# Shaping an antibody Fv against UPF0235 protein DCC88_12270

The surface this antibody Fv covers on UPF0235 protein DCC88_12270, from Spirobacillus cienkowskii, takes in a pair of strands, the end of a helix with the loop that follows it, and both ends of the chain.

Target sequence: MTIPTTIKIKVTTRAKTEKIKQEVLPDNSIFLRVYVTAPPEDGKANDAVIKLIAKSFGVSKSSVSIIKGQTSREKVLEIK

Starting design: VH: QVQLVQSGGEVKKPGASVKVSCKASGYLSDIYAISWVRQAPGQGLEWMGWIDPSDDKGKYAQKVQGRVSMTIDTHTSTANMELRSLRSDDTAVYYCAKLLILLQRGGKTYRMDVWGQGTTVTVSS VL: DVVMTQSPLSLPVTLGQPASISCRSSQSLVNSNGNNQLSWFQQRPGQSPRRLIYKASNRASGVPDRFSGSGSGTDFTLKISRVEAEDVGVYYCMQTLQLPLTFGGGTKVEIK

A model of the two together, with the target as the first chain:
């Protein structure tokens, strides 16, 4: 039995390149800045975020869920 | 997936040095580092170390401490491992591998997933 | 350092039959989130290792469902439900709880 990892992120859409940067918050929790080239509309940015996170974490796309902030640049991910 | 492509095999004499390169395809992320693992002929896997992105310092296994240097060039997306003062028991296949590092409440989480194809280093007189 | 002990060292199996590989750690691999920090790798002859399992029981992307991992704390098992010819190779467990990262000694799976 495994417990999913919860990660807070801030998304920048229409970025020049795709990248992820990790910031260390004062409470030592993870915060990721996620840059995608995709536009924000029609779920395109969300799909790109899921794909990039899955690639970086070495997990399947189905392992990555946006559990909060579906329509916000600030999101919470759950990664199994 | 990220791909890791390593430099070609090398034959060295005892006392020499070797530098093995590992190029990551595409973008290097702050949430992972390149670490190094070696495998002597017919033997198991031995983790050698990495550069910790939290303080940019090399952290090496005790067996190679003092003889190894690891670097990362983010401009070229290339990691390098140099092993000095080579001995015959350094003959091995040297792998680079992607090491995910996440800072979580209560500590770090590590995951190793993608491996390079390996670089054979033969040390013989 | 966390010591990882695998058994058996060699595992001859008949095609189509199950295989089971054991891995024990010198200390619990459960992290502060409650997850076991244990991965399994497969190394086919002449190839680099590839990850099969992470967090003790999560199959990596692209890994056939005949591979399953189980266990908790200090005792872990990798199972192949029906061994195929392509499953020949050496299997390693690795703890990812703390540095230095350490591997088991390996289990060689071969067809008898």
């Amino acid at each position: 039995m495994t417990i999913p990892t919860t990660i807070k992120i801030k998304v920048t859409t229409r970025a020049k390149t795709e990248k992820i940067k990790q910031e260390v918050l004062p409470d030592n929790s993870i915060f990721l800045r996620v840059y995608v080239t995709a536009p924000p509309e029609d779920g395109k940015a969300n799909d790109a975020v899921i794909k990039l996170i899955a690639k970086s974490f070495g997990v399947s796309k189905s392992s990555v869920s946006i559990i909060k902030g579906q329509t916000s640049r600030e999101k919470v991910l759950e990664i199994k | 997936q990220v791909q890791l492509v390593q430099s070609g095999g090398e034959v060295k004499k005892p006392g020499a040095s070797v530098k093995v390169s590992c190029k990551a395809s595409g973008y290097l992320s702050d949430i992972y580092a390149i670490s190094w693992v070696r495998q002597a002929p017919g033997q198991g896997l031995e983790w050698m170390g990495w550069i910790d992105p939290s303080d940019d310092k090399g952290k090496y296994a005790q067996k190679v401490q003092g003889r190894v240097s690891m670097t990362i060039d983010t401009h070229t997306s290339t990691a390098n491992m140099e092993l000095r003062s080579l001995r015959s028991d350094d003959t091995a296949v040297y792998y680079c591998a992607k090491l995910l590092i996440l800072l979580q409440r209560g500590g770090k989480t590590y995951r190793m997933d993608v491996w390079g194809q390996g670089t054979t280093v033969t040390v013989s007189s | 350092d966390v010591v990882m002990t695998q058994s058996p060292l060699s595992l001859p199996v008949t095609l189509g039959q199950p295989a089971s590989i054991s891995c024990r750690s010198s200390q619990s691999l459960v992290n502060s989130n409650g997850n076991n920090q244990l991965s399994w790798f497969q190394q086919r002859p002449g190839q680099s290792p590839r990850r099969l399992i992470y967090k003790a029981s999560n199959r990596a992307s692209g890994v056939p469902d005949r591979f399953s991992g189980s266990g908790s704390g200090t005792d872990f098992t990798l199972k192949i439900s029906r061994v195929e010819a392509e499953d020949v190779g050496v299997y390693y467990c690795m703890q990812t709880l703390q540095l230095p990262l350490t591997f088991g000694g390996g289990t060689k799976v071969e067809i008898k």

All structures and outcomes described here come from computational prediction, and none has been measured. Binder residues carry H: for the heavy chain or L: for the light chain, and residues without a prefix belong to the target. Numbering runs sequentially along each chain and follows no antibody scheme. Each round starts from the best design so far, and its substitutions carry forward only where stated.

## 1. Position H:103

The first substitution is L to K at position H:103 in CDR-H3, where leucine rests on V24 and its backbone hydrogen bonds to Q22. Predicted affinity rises, and the lysine is kept. It retains the backbone bond and lies against Q22, while H:R105 gains contact with N28. A long side chain with a polar tip may suit these surroundings better.

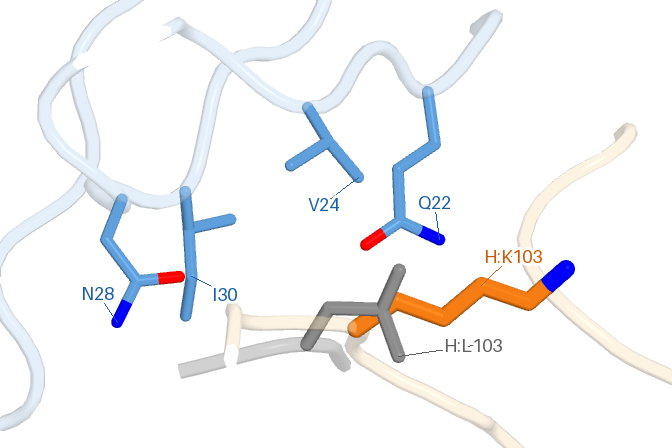
L to K at position H:103 near Q22, V24, N28 and I30, with the old side chain gray, the new one orange and target residues blue. Only one of the repeated predictions is pictured each time, with dashes for its possible hydrogen bonds; the text goes by what most predictions agree on, which may be fewer bonds.

## 2. Position H:30

This round tries D to Y at position H:30 in CDR-H1. The aspartate lies against K21 and shares a backbone-to-backbone hydrogen bond with I20. Predicted affinity falls sharply, and the variant cannot be placed reliably on the target. Losing a small acidic group beside a lysine is a plausible cause.

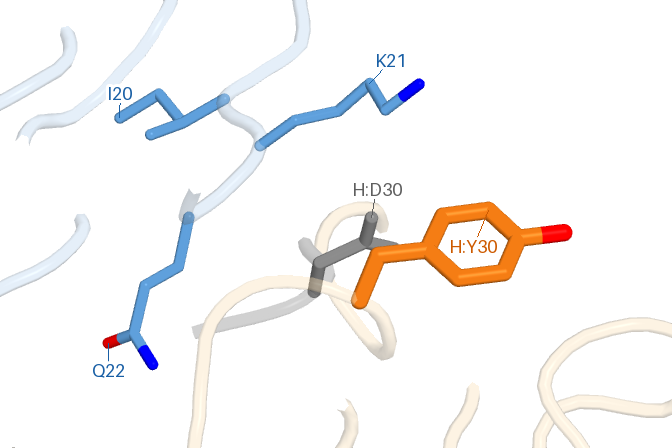
D to Y at position H:30, with target I20, K21 and Q22.

## 3. Position H:29

Next door, S to F at position H:29 replaces a serine that only grazes I20 and S56. The variant is expected to be a much weaker binder. No dependable complex emerges, perhaps because the space holding a serine cannot take an aromatic ring.

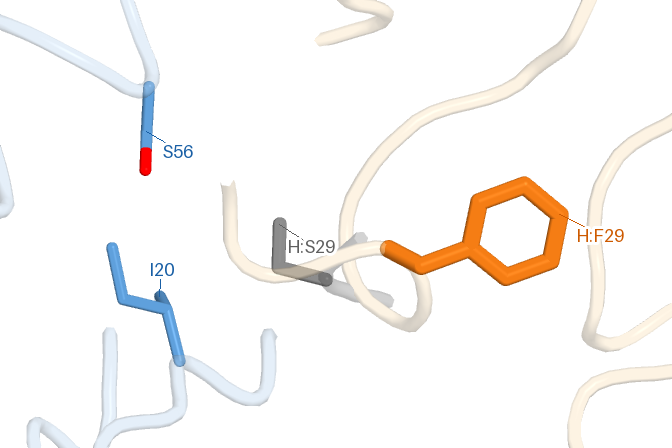
S to F at position H:29, laid onto the earlier pose beside I20 and S56.

## 4. Positions H:31, H:98 and L:55

The substitutions are I to L at position H:31, K to H at position H:98 and K to T at position L:55. H:I31 contacts I20, Q22 and F57, and H:K98 in CDR-H3 hydrogen bonds to the S56 backbone. L:K55 in CDR-L2 touches T2 and bonds to the I3 backbone.

Predicted affinity is far lower, with the binding geometry uncertain. Shorter replacements for the lysines may fail to reach the target backbone, but the effects cannot be separated.

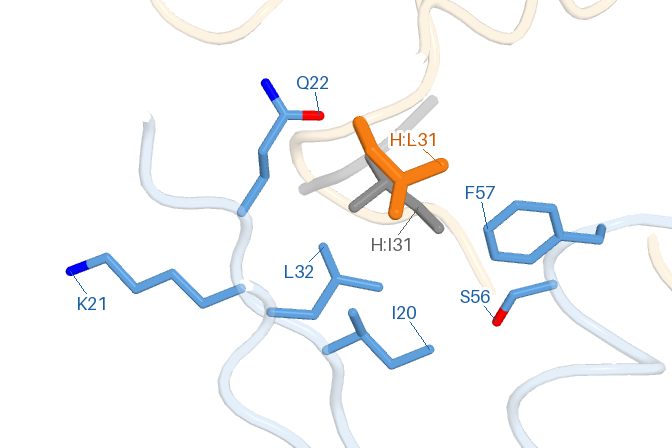
I to L at position H:31, with target I20, K21, Q22, L32, S56 and F57.

## 5. Position L:35

In CDR-L1, N to Y at position L:35 replaces an asparagine that touches I3 and hydrogen bonds to its backbone. This is predicted to diminish binding greatly. The Fv has no clear placement, and tyrosine is probably too long to reproduce the compact amide's bond.

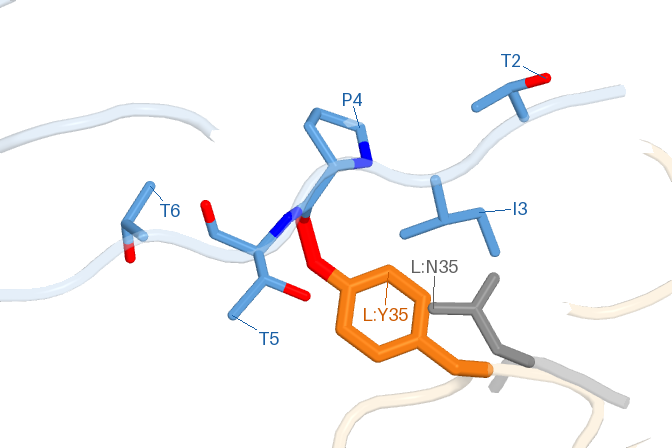
N to Y at position L:35, beside target T2 through T6.

## 6. Positions H:30, H:32 and H:111

This round combines D to T at position H:30, Y to A at position H:32 and R to I at position H:111. H:D30 engages I20 and K21, H:Y32 brushes S56, and H:R111 in CDR-H3 skims T5, F57, V59 and K80.

Predicted affinity falls. The Fv sits differently, with H:T30 hydrogen bonding to Q22, H:I111 against G58 and H:A32 lacking any lasting contact. Losing the hold on I20 and K21 may contribute, though no substitution is isolated.

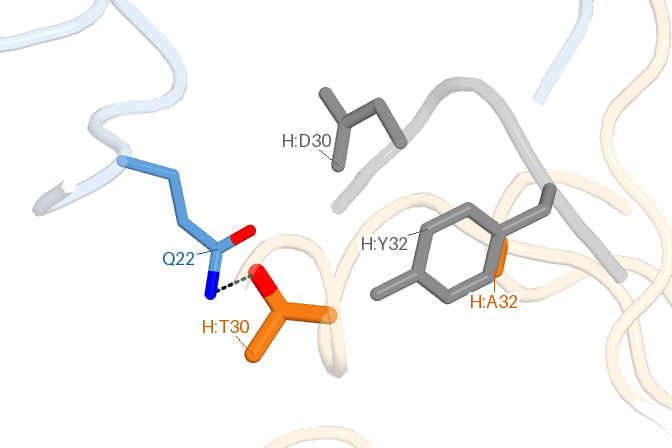
D to T at position H:30 and Y to A at position H:32 near Q22, with the old binder laid onto the new pose.

## 7. Position H:100

In CDR-H3, L to S at position H:100 replaces a leucine that leans on F57. Predicted affinity falls steeply, and no trustworthy arrangement is found. A small polar serine presumably cannot cover the phenyl ring as leucine does.

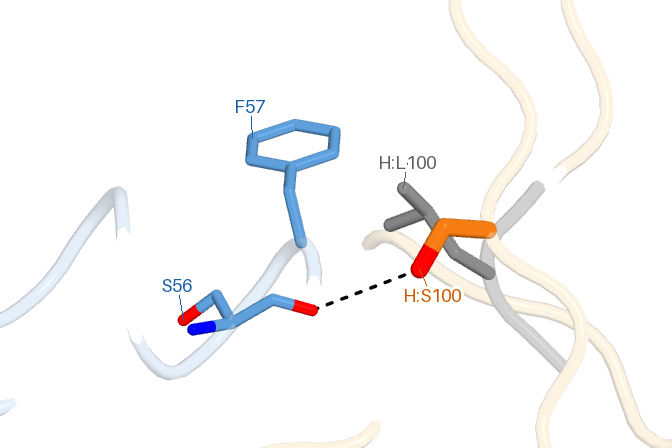
L to S at position H:100, with target S56 and F57.

## 8. Positions H:102, H:103 and H:111

CDR-H3 receives L to T at position H:102, K to L at position H:103 and R to T at position H:111. H:L102 contacts I30 and F57, H:K103 engages Q22, and H:R111 meets the target only lightly.

The result is expected to be a far weaker binder, and its contacts cannot be assigned. Reduced hydrophobic cover of I30 and F57 and the reversal of round 1 could both matter.

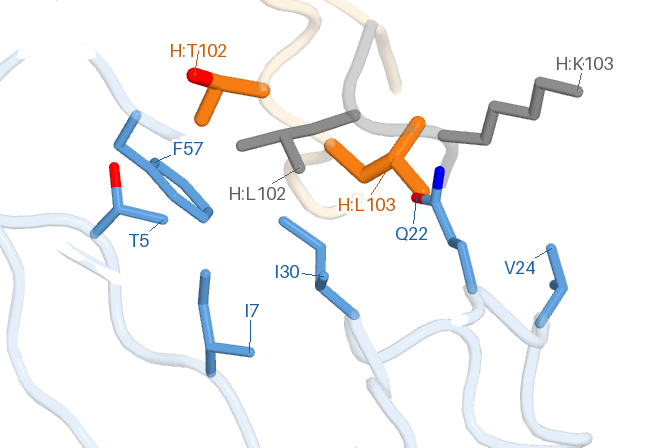
K to L at position H:103 and L to T at position H:102, laid onto the earlier pose near Q22, V24, I30 and F57.

## 9. Positions H:30 and L:34

Here D to W at position H:30 accompanies G to I at position L:34. The aspartate contacts I20 and K21, while the CDR-L1 glycine just reaches I3. Predicted affinity is much lower, with no settled binding mode. Both substitutions add bulk, and round 2 suggests that a ring at H:30 could be enough to explain the loss.

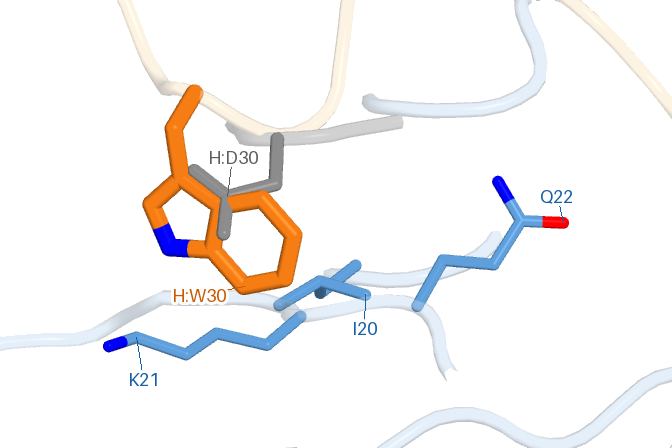
D to W at position H:30, laid onto the earlier pose beside I20, K21 and Q22.

## 10. Positions H:100 and H:102

The pair is L to Y at position H:100 and L to P at position H:102. Both leucines touch F57, and H:L102 also meets I30. Together the substitutions are predicted to diminish binding severely, leaving the complex ill defined. Tyrosine may crowd F57, and proline may distort the neighboring backbone that bonds to Q22.

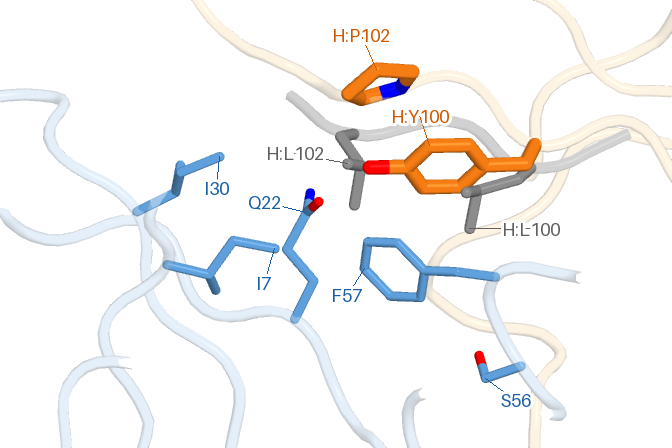
L to Y at position H:100 and L to P at position H:102, with target I7, Q22, I30, S56 and F57.

## 11. Position H:100

L to V at position H:100 shortens a side chain lying against F57. Predicted affinity is lower. Valine still touches F57, and H:K98 gains a hydrogen bond to the target K55 backbone, so the contacts alone do not explain the drop. Since valine fares better than serine, both hydrophobicity and reach probably count.

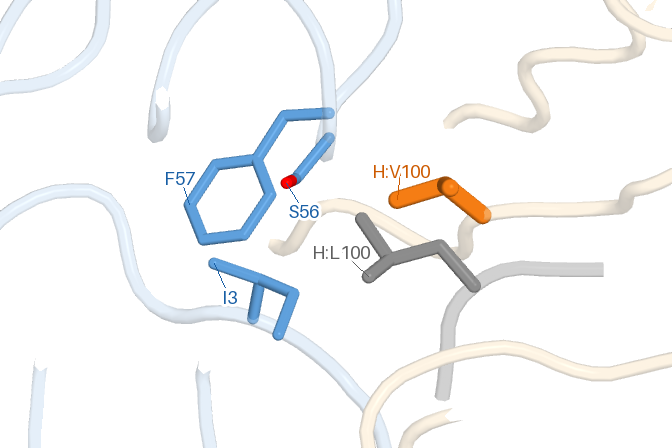
L to V at position H:100, with target I3, S56 and F57.

## 12. Position H:32

In CDR-H1, Y to E at position H:32 replaces a tyrosine in faint contact with S56. The variant is expected to be a stronger binder and becomes the best design so far.

Glutamate sits against S56 and hydrogen bonds to it. H:I31 gains contact with target L32 and H:K98 bonds to the target K55 backbone, while H:R105 leaves N28. The flexible carboxylate likely makes a better partner for serine than the rigid ring does.

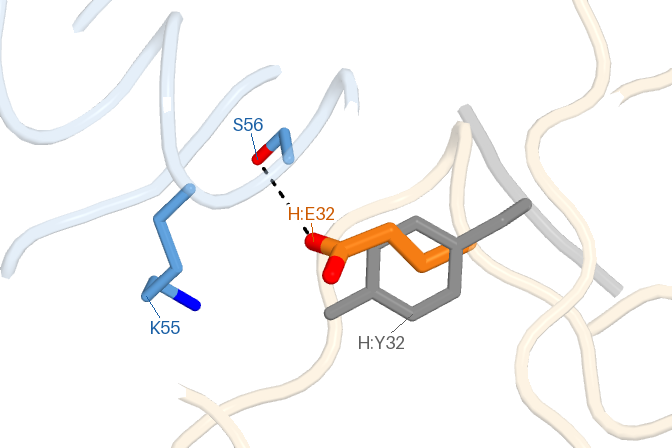
Y to E at position H:32, with target K55 and S56.

## 13. Positions H:100, H:113 and L:54

This round makes L to Y at position H:100, D to S at position H:113 and Y to F at position L:54. H:L100 contacts F57, H:D113 in CDR-H3 grazes target K55, F57 and G58, and the framework residue L:Y54 rests on V59.

Predicted affinity falls a long way, and the Fv's placement is unresolved. Tyrosine at H:100, shared with round 10, is a suspect, although neither round tests it alone.

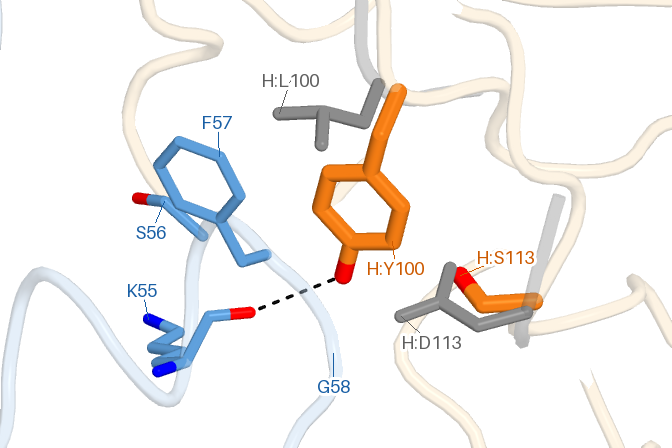
L to Y at position H:100 and D to S at position H:113, beside target K55 through G58.

## 14. Positions H:106 and L:54

G to S at position H:106 in CDR-H3 is paired with Y to F at position L:54. The glycine backbone hydrogen bonds to N28, and the tyrosine contacts V59. Predicted affinity is higher, and both substitutions carry forward.

H:S106 keeps the backbone bond and adds a side-chain bond to N28, which H:R105 touches again. L:F54 only skims V59 and K80, and H:K98 loses its bond to target K55. Closer engagement of N28 seems the likelier source of the gain, but it is not isolated.

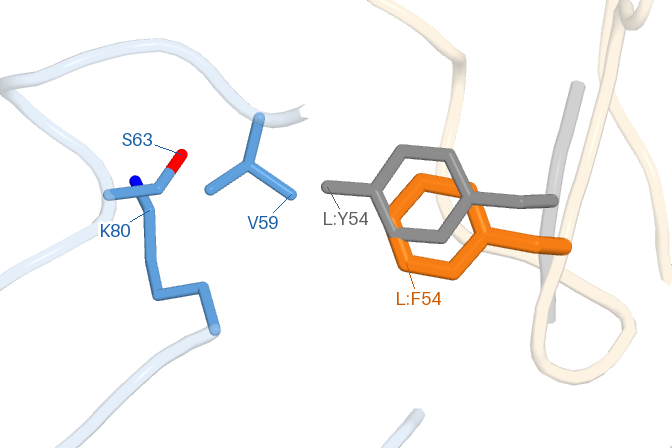
Y to F at position L:54, with target V59, S63 and K80.

## 15. Position H:111

R to Q at position H:111 removes a charge in glancing contact with T5, F57 and V59. Predicted affinity is essentially unchanged, and the arginine stays. Glutamine makes no persistent contact, and H:I31 loses touch with F57. The arginine apparently contributes little.

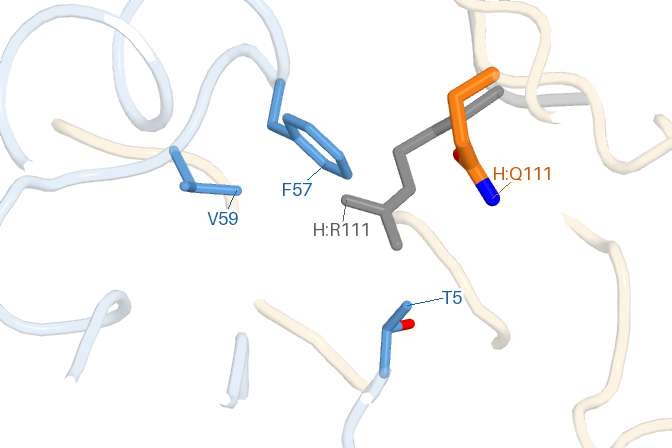
R to Q at position H:111, with target T5, F57 and V59.

## 16. Positions H:101, H:111 and L:54

The substitutions are I to V at position H:101, R to Q at position H:111 and F to Y at position L:54. H:I101 in CDR-H3 bonds to Q22 through its backbone, while H:R111 and L:F54 make only marginal contacts. The combination is predicted to boost binding, and all three are kept.

H:V101 preserves the backbone bond, H:Q111 has no regular partner, and H:R105 no longer rests on N28. L:Y54 lies against V59 and hydrogen bonds to the K80 backbone. The restored hydroxyl may help, which would mean round 14 gains despite its removal, but valine could also contribute.

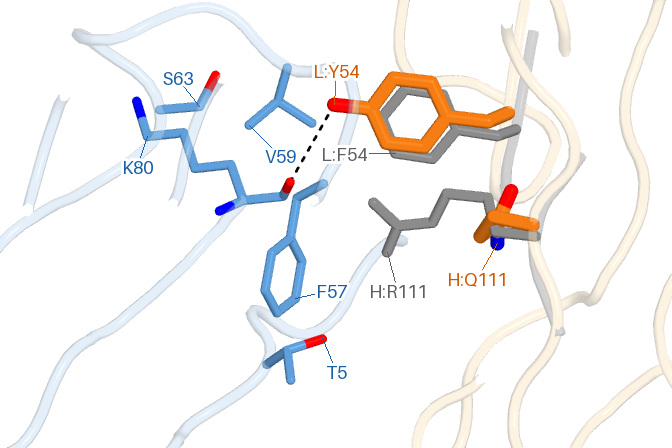
F to Y at position L:54 and R to Q at position H:111, with target T5, F57, V59, S63 and K80.

## 17. Position L:58

In CDR-L2, N to T at position L:58 replaces an asparagine that touches and hydrogen bonds to T2. Predicted affinity holds about level, and the substitution is not adopted. Threonine scarcely reaches T2. H:Q104 gains contact with N28, while H:Y27 loses K19 and L:Y54 no longer rests on V59. The bond to T2 appears dispensable.

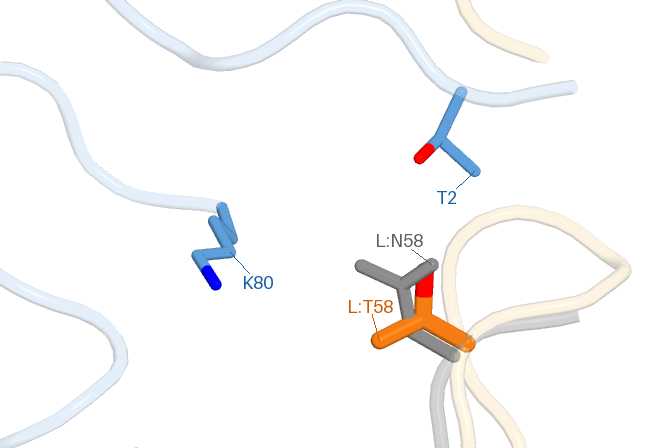
N to T at position L:58, with target T2 and K80.

## 18. Position H:103

K to L at position H:103 restores the starting residue where lysine lies along Q22 and bonds to it through the backbone. Predicted affinity is far lower, and no reliable complex is obtained. The direction agrees with round 1 and suggests a preference for a polar tip, though the contacts do not explain the larger effect here.

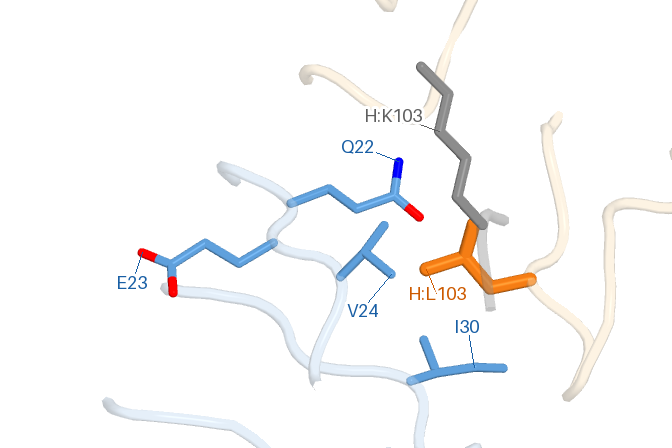
K to L at position H:103, laid onto the earlier pose near Q22, E23, V24 and I30.

## The resulting design

The best design overall comes from round 16 and is expected to be a much stronger binder than the start. It carries H:E32, H:V101, H:K103, H:S106 and H:Q111, with the light chain back at its original sequence.

Final design: VH: QVQLVQSGGEVKKPGASVKVSCKASGYLSDIEAISWVRQAPGQGLEWMGWIDPSDDKGKYAQKVQGRVSMTIDTHTSTANMELRSLRSDDTAVYYCAKLLVLKQRSGKTYQMDVWGQGTTVTVSS VL: DVVMTQSPLSLPVTLGQPASISCRSSQSLVNSNGNNQLSWFQQRPGQSPRRLIYKASNRASGVPDRFSGSGSGTDFTLKISRVEAEDVGVYYCMQTLQLPLTFGGGTKVEIK

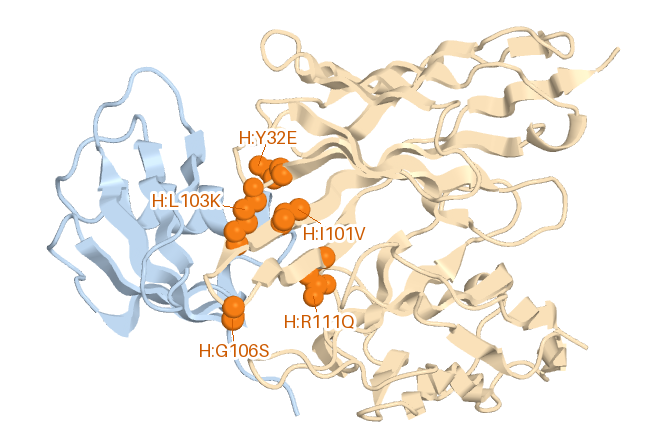
The whole final complex, with the target pale blue, the binder pale orange and side chains that differ from the start as orange spheres.

## What this target wants from a binder

The predictions favor an aliphatic center, with H:I31, H:L100 and H:L102 gathered around F57 and extending to I20, I30 and L32. The evidence is clearest at H:100, where leucine outperforms valine and serine. H:31 and H:102 are changed only in combinations.

Around that center, they favor polar partners: H:D30 beside K21, H:E32 on S56, H:K103 along Q22 and, less certainly, H:S106 at N28. Hydrogen bonds to the target backbone from H:K98, L:N35, L:R51, L:Y54 and L:K55 round out the modelled interface. Glutamine at H:111 and threonine at L:58 are tolerated.

The predictions argue against aromatic bulk at H:29, H:30 and L:35, against shortening H:L100, and against leucine at H:103. Tyrosine at H:100 and threonine or proline at H:102 are also doubtful choices, since they appear only in combinations with much lower predicted affinity.